# Fitting a minibinder to a bacterial PAS domain

How does a small protein cover a greasy surface with charges along its rim? This site on a PAS domain-containing protein from Alphaproteobacteria offers leucines, isoleucines and aromatic rings, bordered by aspartates, glutamates and arginines. A partner must bury the hydrophobic atoms without stranding the polar ones.

Target sequence: MPSRADLDPLAIWDALPYVWMCDYLRDSHRFRFRLAGEELNFFHHGNLVGRYLDDLIPIKFRKEINNNYLKIVKTPCFLYAEGAIHSLTRQAVRGERLVLPLRETGTEASLILGITIVSYAPDFSDETGAATPNTRYIPVPNPCLCDAPAD

Starting binder, 87 residues: RKGRVEKIKDGDNIYEFIFDDNNNVIRVIRAKKEGGKYYKEEIDLLKKKSRILQLLFHILSQFYYRKDLKDFFEYLKYVASVIKDIE

The two are predicted to dock like this:
Amino acid sequence: MPSRADLDPLAIWDALPYVWMCDYLRDSHRFRFRLAGEELNFFHHGNLVGRYLDDLIPIKFRKEINNNYLKIVKTPCFLYAEGAIHSLTRQAVRGERLVLPLRETGTEASLILGITIVSYAPDFSDETGAATPNTRYIPVPNPCLCDAPAD
Amino acid sequence: RKGRVEKIKDGDNIYEFIFDDNNNVIRVIRAKKEGGKYYKEEIDLLKKKSRILQLLFHILSQFYYRKDLKDFFEYLKYVASVIKDIE
């Protein structure tokens, strides 16, 4: 399991406006935004911090998409998606999303780190109601690759 | 420094990690010696032309670029193969 402590934000400094992070609330099976870059807040027309990820998902897709995010922390795996990315206003734009699980103090995932980059192409916005992204799940590497010296 | 390269020998393999100016991994090459000849296999992230996929490989390098370069290289090949199916 990747550790949050091993992530160096300076190594991805040019992506920080597109970065978001949620706490995984294991008891409720929900994700709550801990931080969100300026481009994410702009795309969603509001401040995401403290809000719940499932509240951003249209009710029609909420169960399916929330299960996809649960898969990230439970398998565990990375999620890569490209295609239609929806805002709170249900506008869809072409984009890409990467989501990965992180641990903090234990061995299990307690966070997800996301990066979402969108393109505001006018022609794409006309397909908002039907399009879904192409999604792939990538298993995390074997534990040997994740073995760091003990804390 | 543009095109920074780190070369690491591990048995019969030579690994080359090529970095951009922001220390992102943009290309990984494995030269394997078999029968006195070198055979090269390349993972070229520039062909994908996706910024988020380049960031994925850079993040994986931060978490998993350790002493086991063979497993890391094979994992990157697997990741690239999964993503190829989207195209």

The binder's first helix, which includes Ile52 and Phe63, lies across the target's strands and N-terminal region. Its second follows the target from Arg136 to Pro141. Each mutant is compared with the working design, the best so far. All structures and binding outcomes here are computational estimates, and none has been measured.

## L56Y/F63L/Y78E

Could L56Y/F63L/Y78E cost the binder some of its grip? Yes, the predicted grip loosens. Binder Tyr56 adds target Phe78, but Leu63 keeps only the target's Pro2, giving up Asp6, Leu7 and Leu102. Binder Glu78 hardly reaches target Pro139, where tyrosine packed. The lost packing may outweigh the gain.

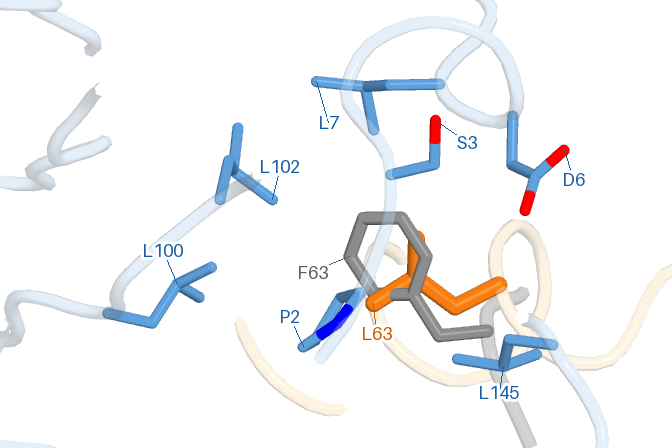
F63L near target Pro2, Leu7 and Leu102, with the old side chain gray, the new one orange and target residues blue. Each close-up shows one of several predicted models, with close polar atoms joined by dashes; a bond that most other predictions lack is treated as absent in the text.

## R51E/R66I/D85Y

Is R51E/R66I/D85Y tolerated without loss of affinity? No, predicted affinity falls. The binder's Arg51 forms a salt bridge and a backbone hydrogen bond with target Asp14. Glutamate loses both and brings a like charge, a plausible cost. The pose shifts, and although loop residue Ile66 finds target Pro141, Tyr85 only grazes target Arg136.

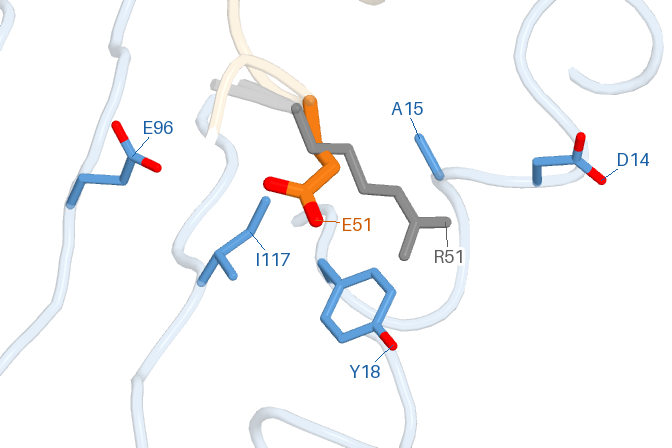
R51E beside target Asp14 and Ile117.

## H58K/E74Y/Y78N

Where does the H58K/E74Y/Y78N mutant land relative to the working design? Far above it in predicted binding, so all three swaps carry forward. Binder position 58 leaves target Ala11 and, as the pose shifts, takes over the Asp14 salt bridge from binder Arg51.

In the second helix, Glu74 has no steady partner, whereas Tyr74 packs on target Ile138 and Pro141 and hydrogen-bonds to the Pro139 backbone. Binder position 78 moves from target Pro139 to Ile138. Tyrosine's ring and hydroxyl seem suited to this stretch, though no swap can take the credit alone.

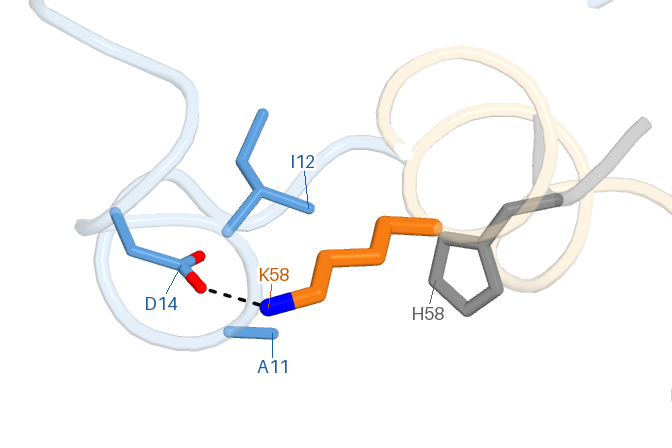
H58K beside target Ala11, Ile12 and Asp14.

## L46S/I52L/F63L

Could L46S/I52L/F63L weaken the hold on the target? No, the predicted hold stays about the same, and the working design stands. Binder loop position 46 has no steady contact either way, and Leu52 keeps all of isoleucine's partners except target Arg97. This time Leu63 retains target Pro2, Asp6, Leu7 and Leu102, so leucine can serve there in some settings.

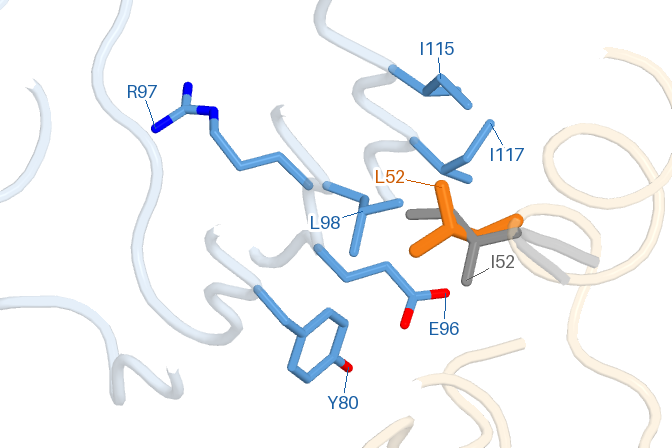
I52L among target Tyr80, Arg97, Leu98 and Ile115.

## I52V/L55Y/Y75K

Does affinity survive I52V/L55Y/Y75K? No, it is predicted to drop sharply. The binder's shorter Val52 loses target Arg97 and Ile115. Lys75 gives up tyrosine's packing on target Phe78 and Val140, though it bonds to the Asn142 backbone. Binder Tyr55 hydrogen-bonds to target Asp14, while the pose shifts and Lys58 loses its salt bridge there. The bulky ring may crowd that edge.

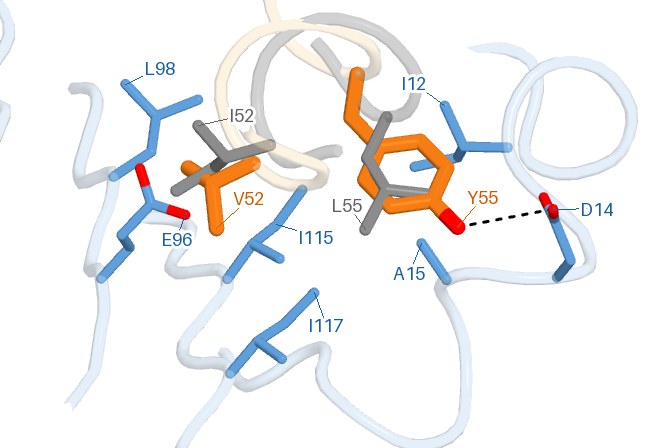
I52V/L55Y near target Asp14, Leu98 and Ile115.

## D71T/V79L/I86L

Where does D71T/V79L/I86L leave the binder? Far below the working design in predicted binding. Binder position 71 has little contact to lose, and Leu86 keeps target Tyr80, Glu82 and Arg136. Leu79, however, loses valine's contact with target Leu98, and the shifted pose separates binder Leu55 from target Tyr18. Leucine's different branching may seat the second helix poorly.

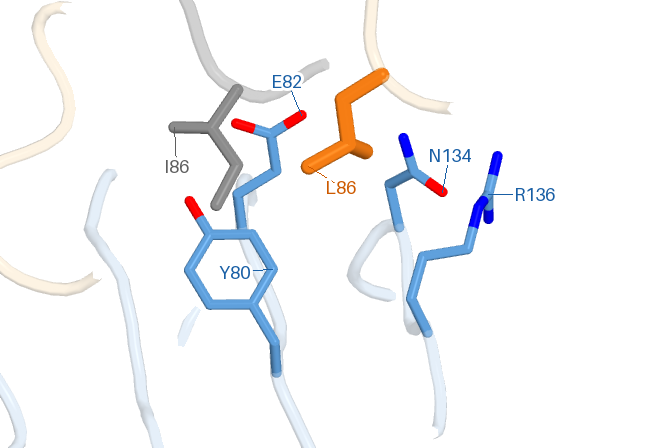
I86L near target Tyr80, Glu82 and Arg136, with the old binder laid onto the new pose.

## K49D/Q62S/Y74F

Could K49D/Q62S/Y74F loosen the grip? Yes, the modelled grip weakens. Binder loop position 49 has no steady contact before or after. Ser62 is too short to keep glutamine's packing on target Leu7 and Ile12 or its bond to the Asp8 backbone. Binder Phe74, lacking a hydroxyl, loses the bond to target Pro139 and the packing on Ile138. Both backbone bonds may matter.

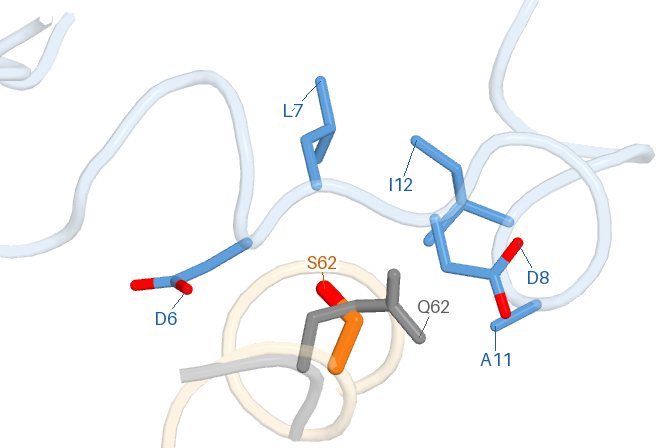
Q62S beside target Leu7, Asp8 and Ile12.

## R51Y/V79I/D85Q

Is R51Y/V79I/D85Q tolerated? Yes, with predicted affinity about unchanged, so the swaps are not kept. Binder Tyr51 adds target Tyr18, Ile79 adds target Phe78 and Ile138, and Gln85 brushes target Arg136. The contacts do not make clear why the extra packing brings no gain.

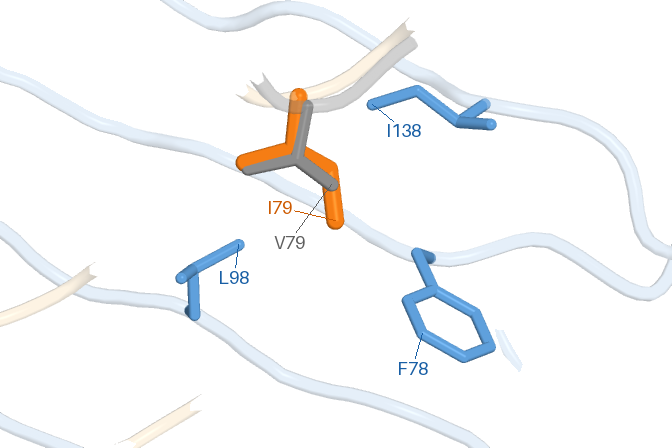
V79I among target Phe78, Leu98 and Ile138.

## I52Y/V79I/D85E

How does I52Y/V79I/D85E compare with the working design? It lands above it in predicted binding and takes its place. Binder Tyr52 keeps most of isoleucine's packing and adds hydrogen bonds to the backbone of target Leu98 and Ile115. Ile79 adds target Ile138, and Glu85, longer than aspartate, forms a salt bridge with target Arg136. Since V79I also appears in the previous, neutral mutant, the new polar contacts are the likelier source of the gain.

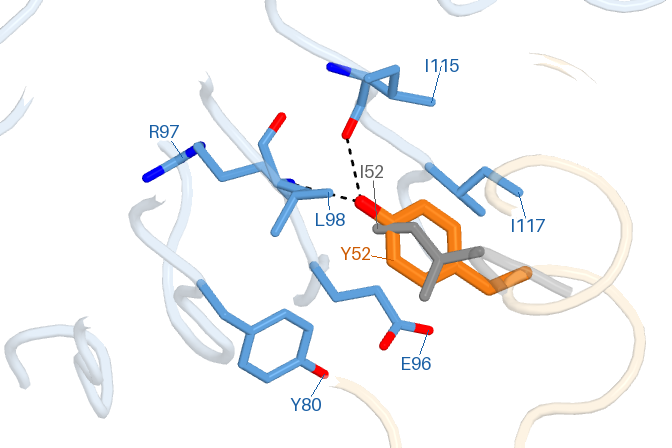
I52Y among target Tyr80, Leu98 and Ile115.

## L60Q/F63S/D71E

Could L60Q/F63S/D71E cost some grip? Yes, the predicted loss is large, and no reliable binding arrangement emerges. In the working design, binder Leu60 and Asp71 only skim the target, but Phe63 nestles among its Pro2, Leu7, Leu102 and Leu113. A small, polar serine would probably leave that patch uncovered.

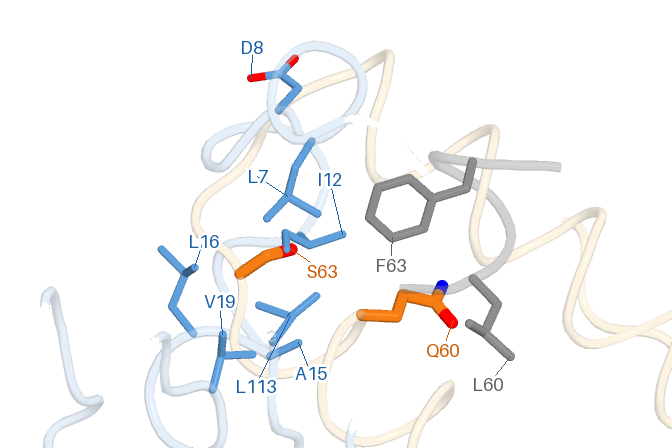
F63S/L60Q with the mutant laid onto the earlier pose, showing target Leu7, Ile12 and Leu113.

## Y52R/F63W/Y64F

Can the binder accept Y52R/F63W/Y64F and keep its affinity? No, computed affinity falls steeply. Binder Arg52 pairs with target Glu96 but abandons tyrosine's other packing and backbone bonds. Trp63 adds target Ser3 and Leu100, and Phe64 settles on target Phe78. These gains apparently cannot repay a charge placed in a largely hydrophobic seat.

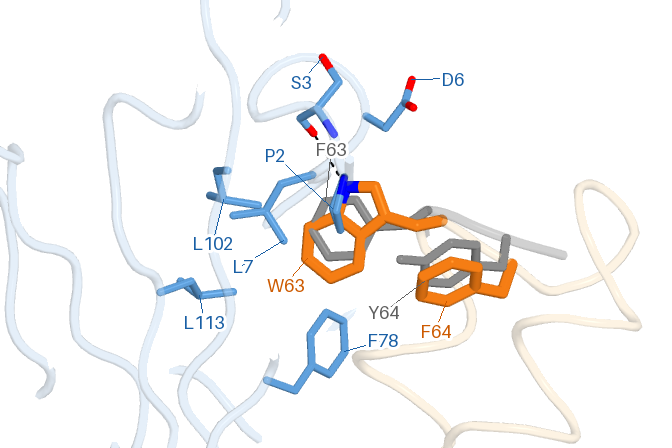
F63W/Y64F near target Ser3, Phe78 and Leu102.

## I59N/F63Y/N78Q

Where does I59N/F63Y/N78Q fall? Far below the working design in predicted binding, with no trustworthy pose. Before the swaps, binder Ile59 rests on target Ala15 and Ile115, and Asn78 on target Ile138. Asn59 and Tyr63 would both bring polar groups to greasy surfaces, which may be costly, but new contacts cannot be assigned.

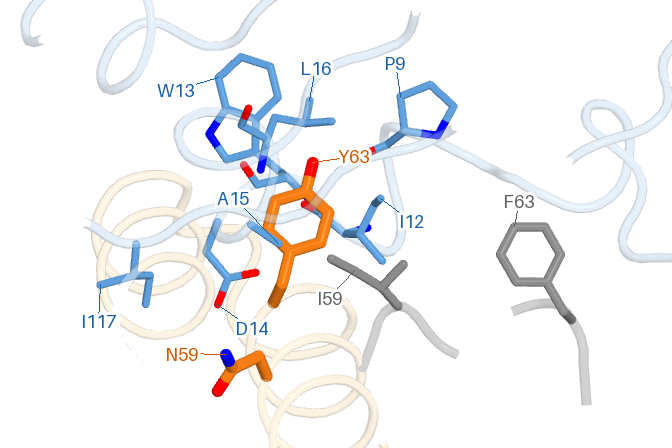
F63Y/I59N with the mutant laid onto the earlier pose, showing target Ile12, Ala15 and Leu16.

## K49E/L55M/L56R

Could K49E/L55M/L56R weaken the hold? Yes, severely in the prediction, which leaves the binder's placement uncertain. Binder Lys49 pairs with target Glu96 in the working design, so glutamate would turn attraction into repulsion. Arg56 puts a charge where leucine meets target Leu98 and Ile115. Met55 stays hydrophobic, and its share is unknown.

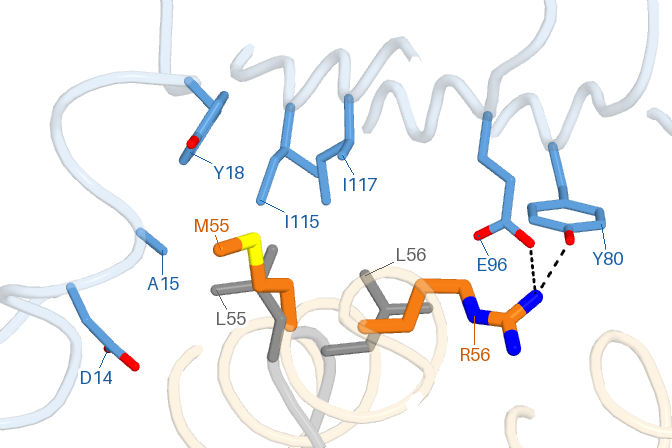
L55M/L56R near target Ala15, Tyr18 and Ile115.

## L56Q/Y74I/I86V

Is L56Q/Y74I/I86V tolerated without loss of affinity? No, much of the predicted affinity goes. Binder Gln56 loses target Ile115, Ile74 keeps only target Pro141, and Val86 retreats from the target's Tyr80, Asn134 and Arg136. Binder Tyr52 also loses its bond to target Leu98. Both helices seem to lose support.

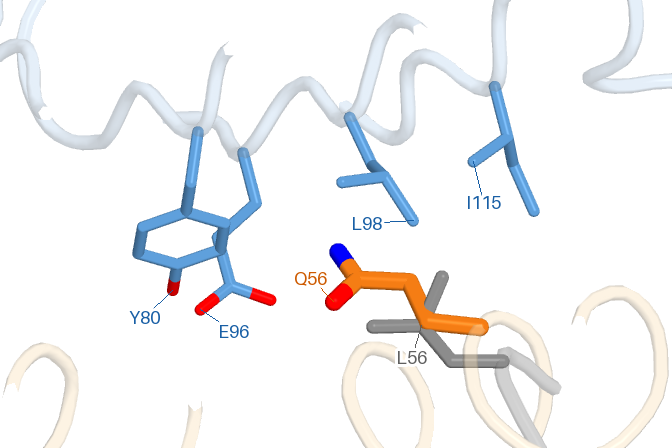
L56Q beside target Leu98 and Ile115.

## Y52I/L55I/Q62K

Where does Y52I/L55I/Q62K land? Below the working design in predicted binding. Returning binder position 52 to isoleucine removes its backbone bonds, and Ile55 loses target Tyr18 and Ile117. Lys62 touches target Asp6 but forfeits glutamine's bond to Asp8. This fits a role for backbone hydrogen bonds without isolating it.

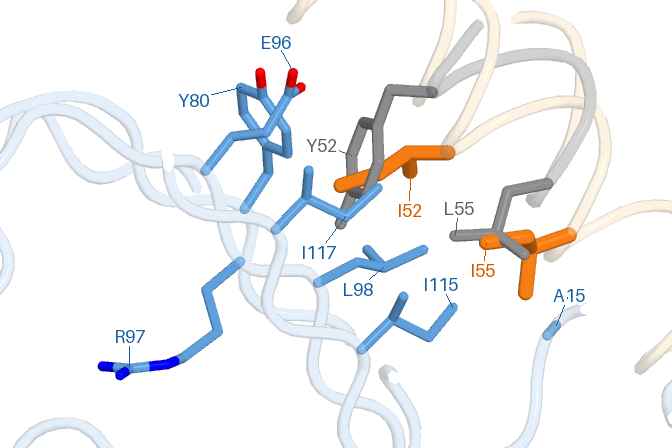
Y52I/L55I near target Ala15, Leu98 and Ile115.

## L55W/F63L/V82A

Could L55W/F63L/V82A cost the binder its grip? Yes, the predicted grip loosens greatly. Binder Trp55 hydrogen-bonds to target Asp14 while Lys58 loses its salt bridge, echoing the mutant with Tyr55. Leu63 keeps only target Pro2 and Leu102, and Ala82 loses target Ile138. Crowding in one place and thinner packing elsewhere may both contribute.

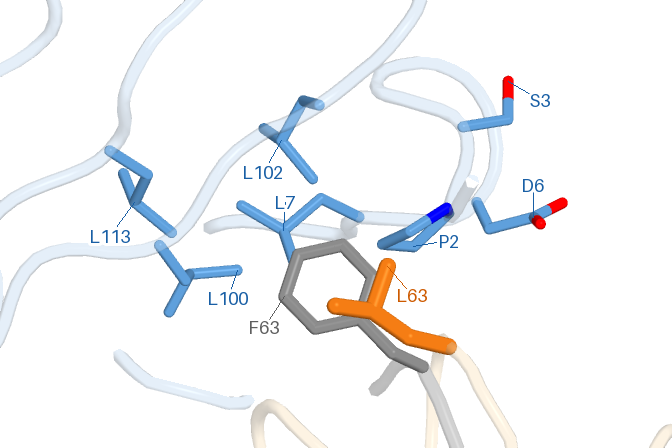
F63L among target Pro2, Leu7, Leu102 and Leu113.

## K58Q/D71E/Y74R

Is affinity preserved with K58Q/D71E/Y74R? No, it is predicted to fall heavily, and no dependable pose is found. Binder Gln58 cannot form a salt bridge with target Asp14, and Arg74 removes the ring lying on target Ile138 and Pro141. Both seem likelier causes than the swap at the binder's peripheral position 71.

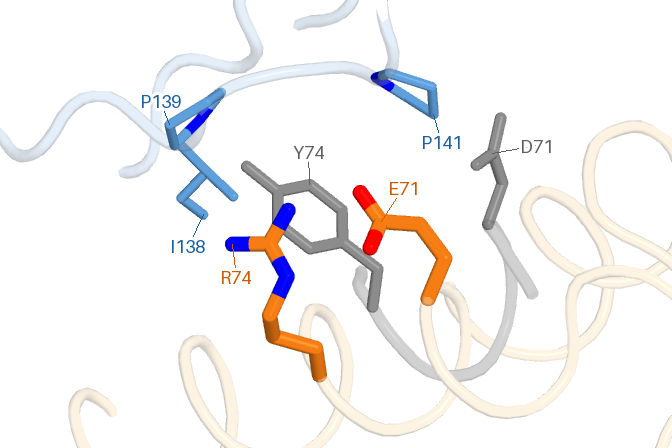
Y74R/D71E near target Ile138, Pro139 and Pro141.

## What this target wants from a binder

The best design carries I52Y/H58K/E74Y/Y78N/V79I/D85E. It has a confidently modelled interface and is predicted to bind far better than the start.

Final sequence: RKGRVEKIKDGDNIYEFIFDDNNNVIRVIRAKKEGGKYYKEEIDLLKKKSRYLQLLFKILSQFYYRKDLKDFFYYLKNIASVIKEIE

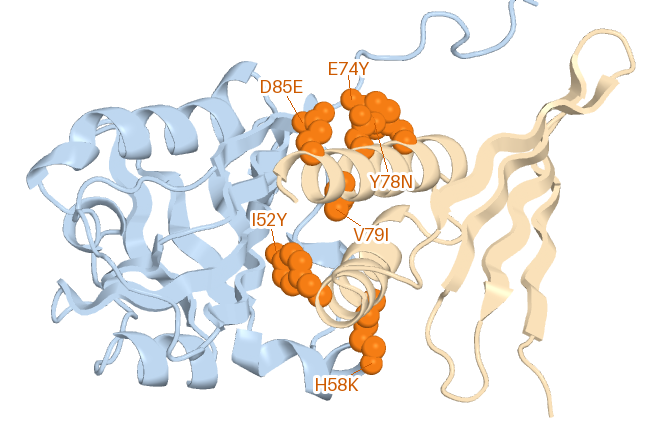
The whole final complex, target pale blue and binder pale orange, with side chains that differ from the start as orange spheres.

The predictions favor a hydrophobic face on the binder's first helix: Leu55, Leu56 and Ile59 over the target's Ala15, Leu98 and Ile115, and Phe63 by its Leu7 and Leu102. On the second helix, they favor valine or isoleucine at 79, with Val82 and Ile86 covering target Tyr80.

They also favor side chains that both pack and bond to the target's backbone, namely Tyr52, Gln62 and Tyr74. At the rim, the binder's Lys49, Lys58 and Glu85 complement target Glu96, Asp14 and Arg136.

Because the swaps come in groups, the cautions are inferences. The predictions argue against polar replacements at binder positions 56, 59 and 63, bulky rings at 55, arginine at 52, losing the tyrosine at 74, and acids facing the target's acids.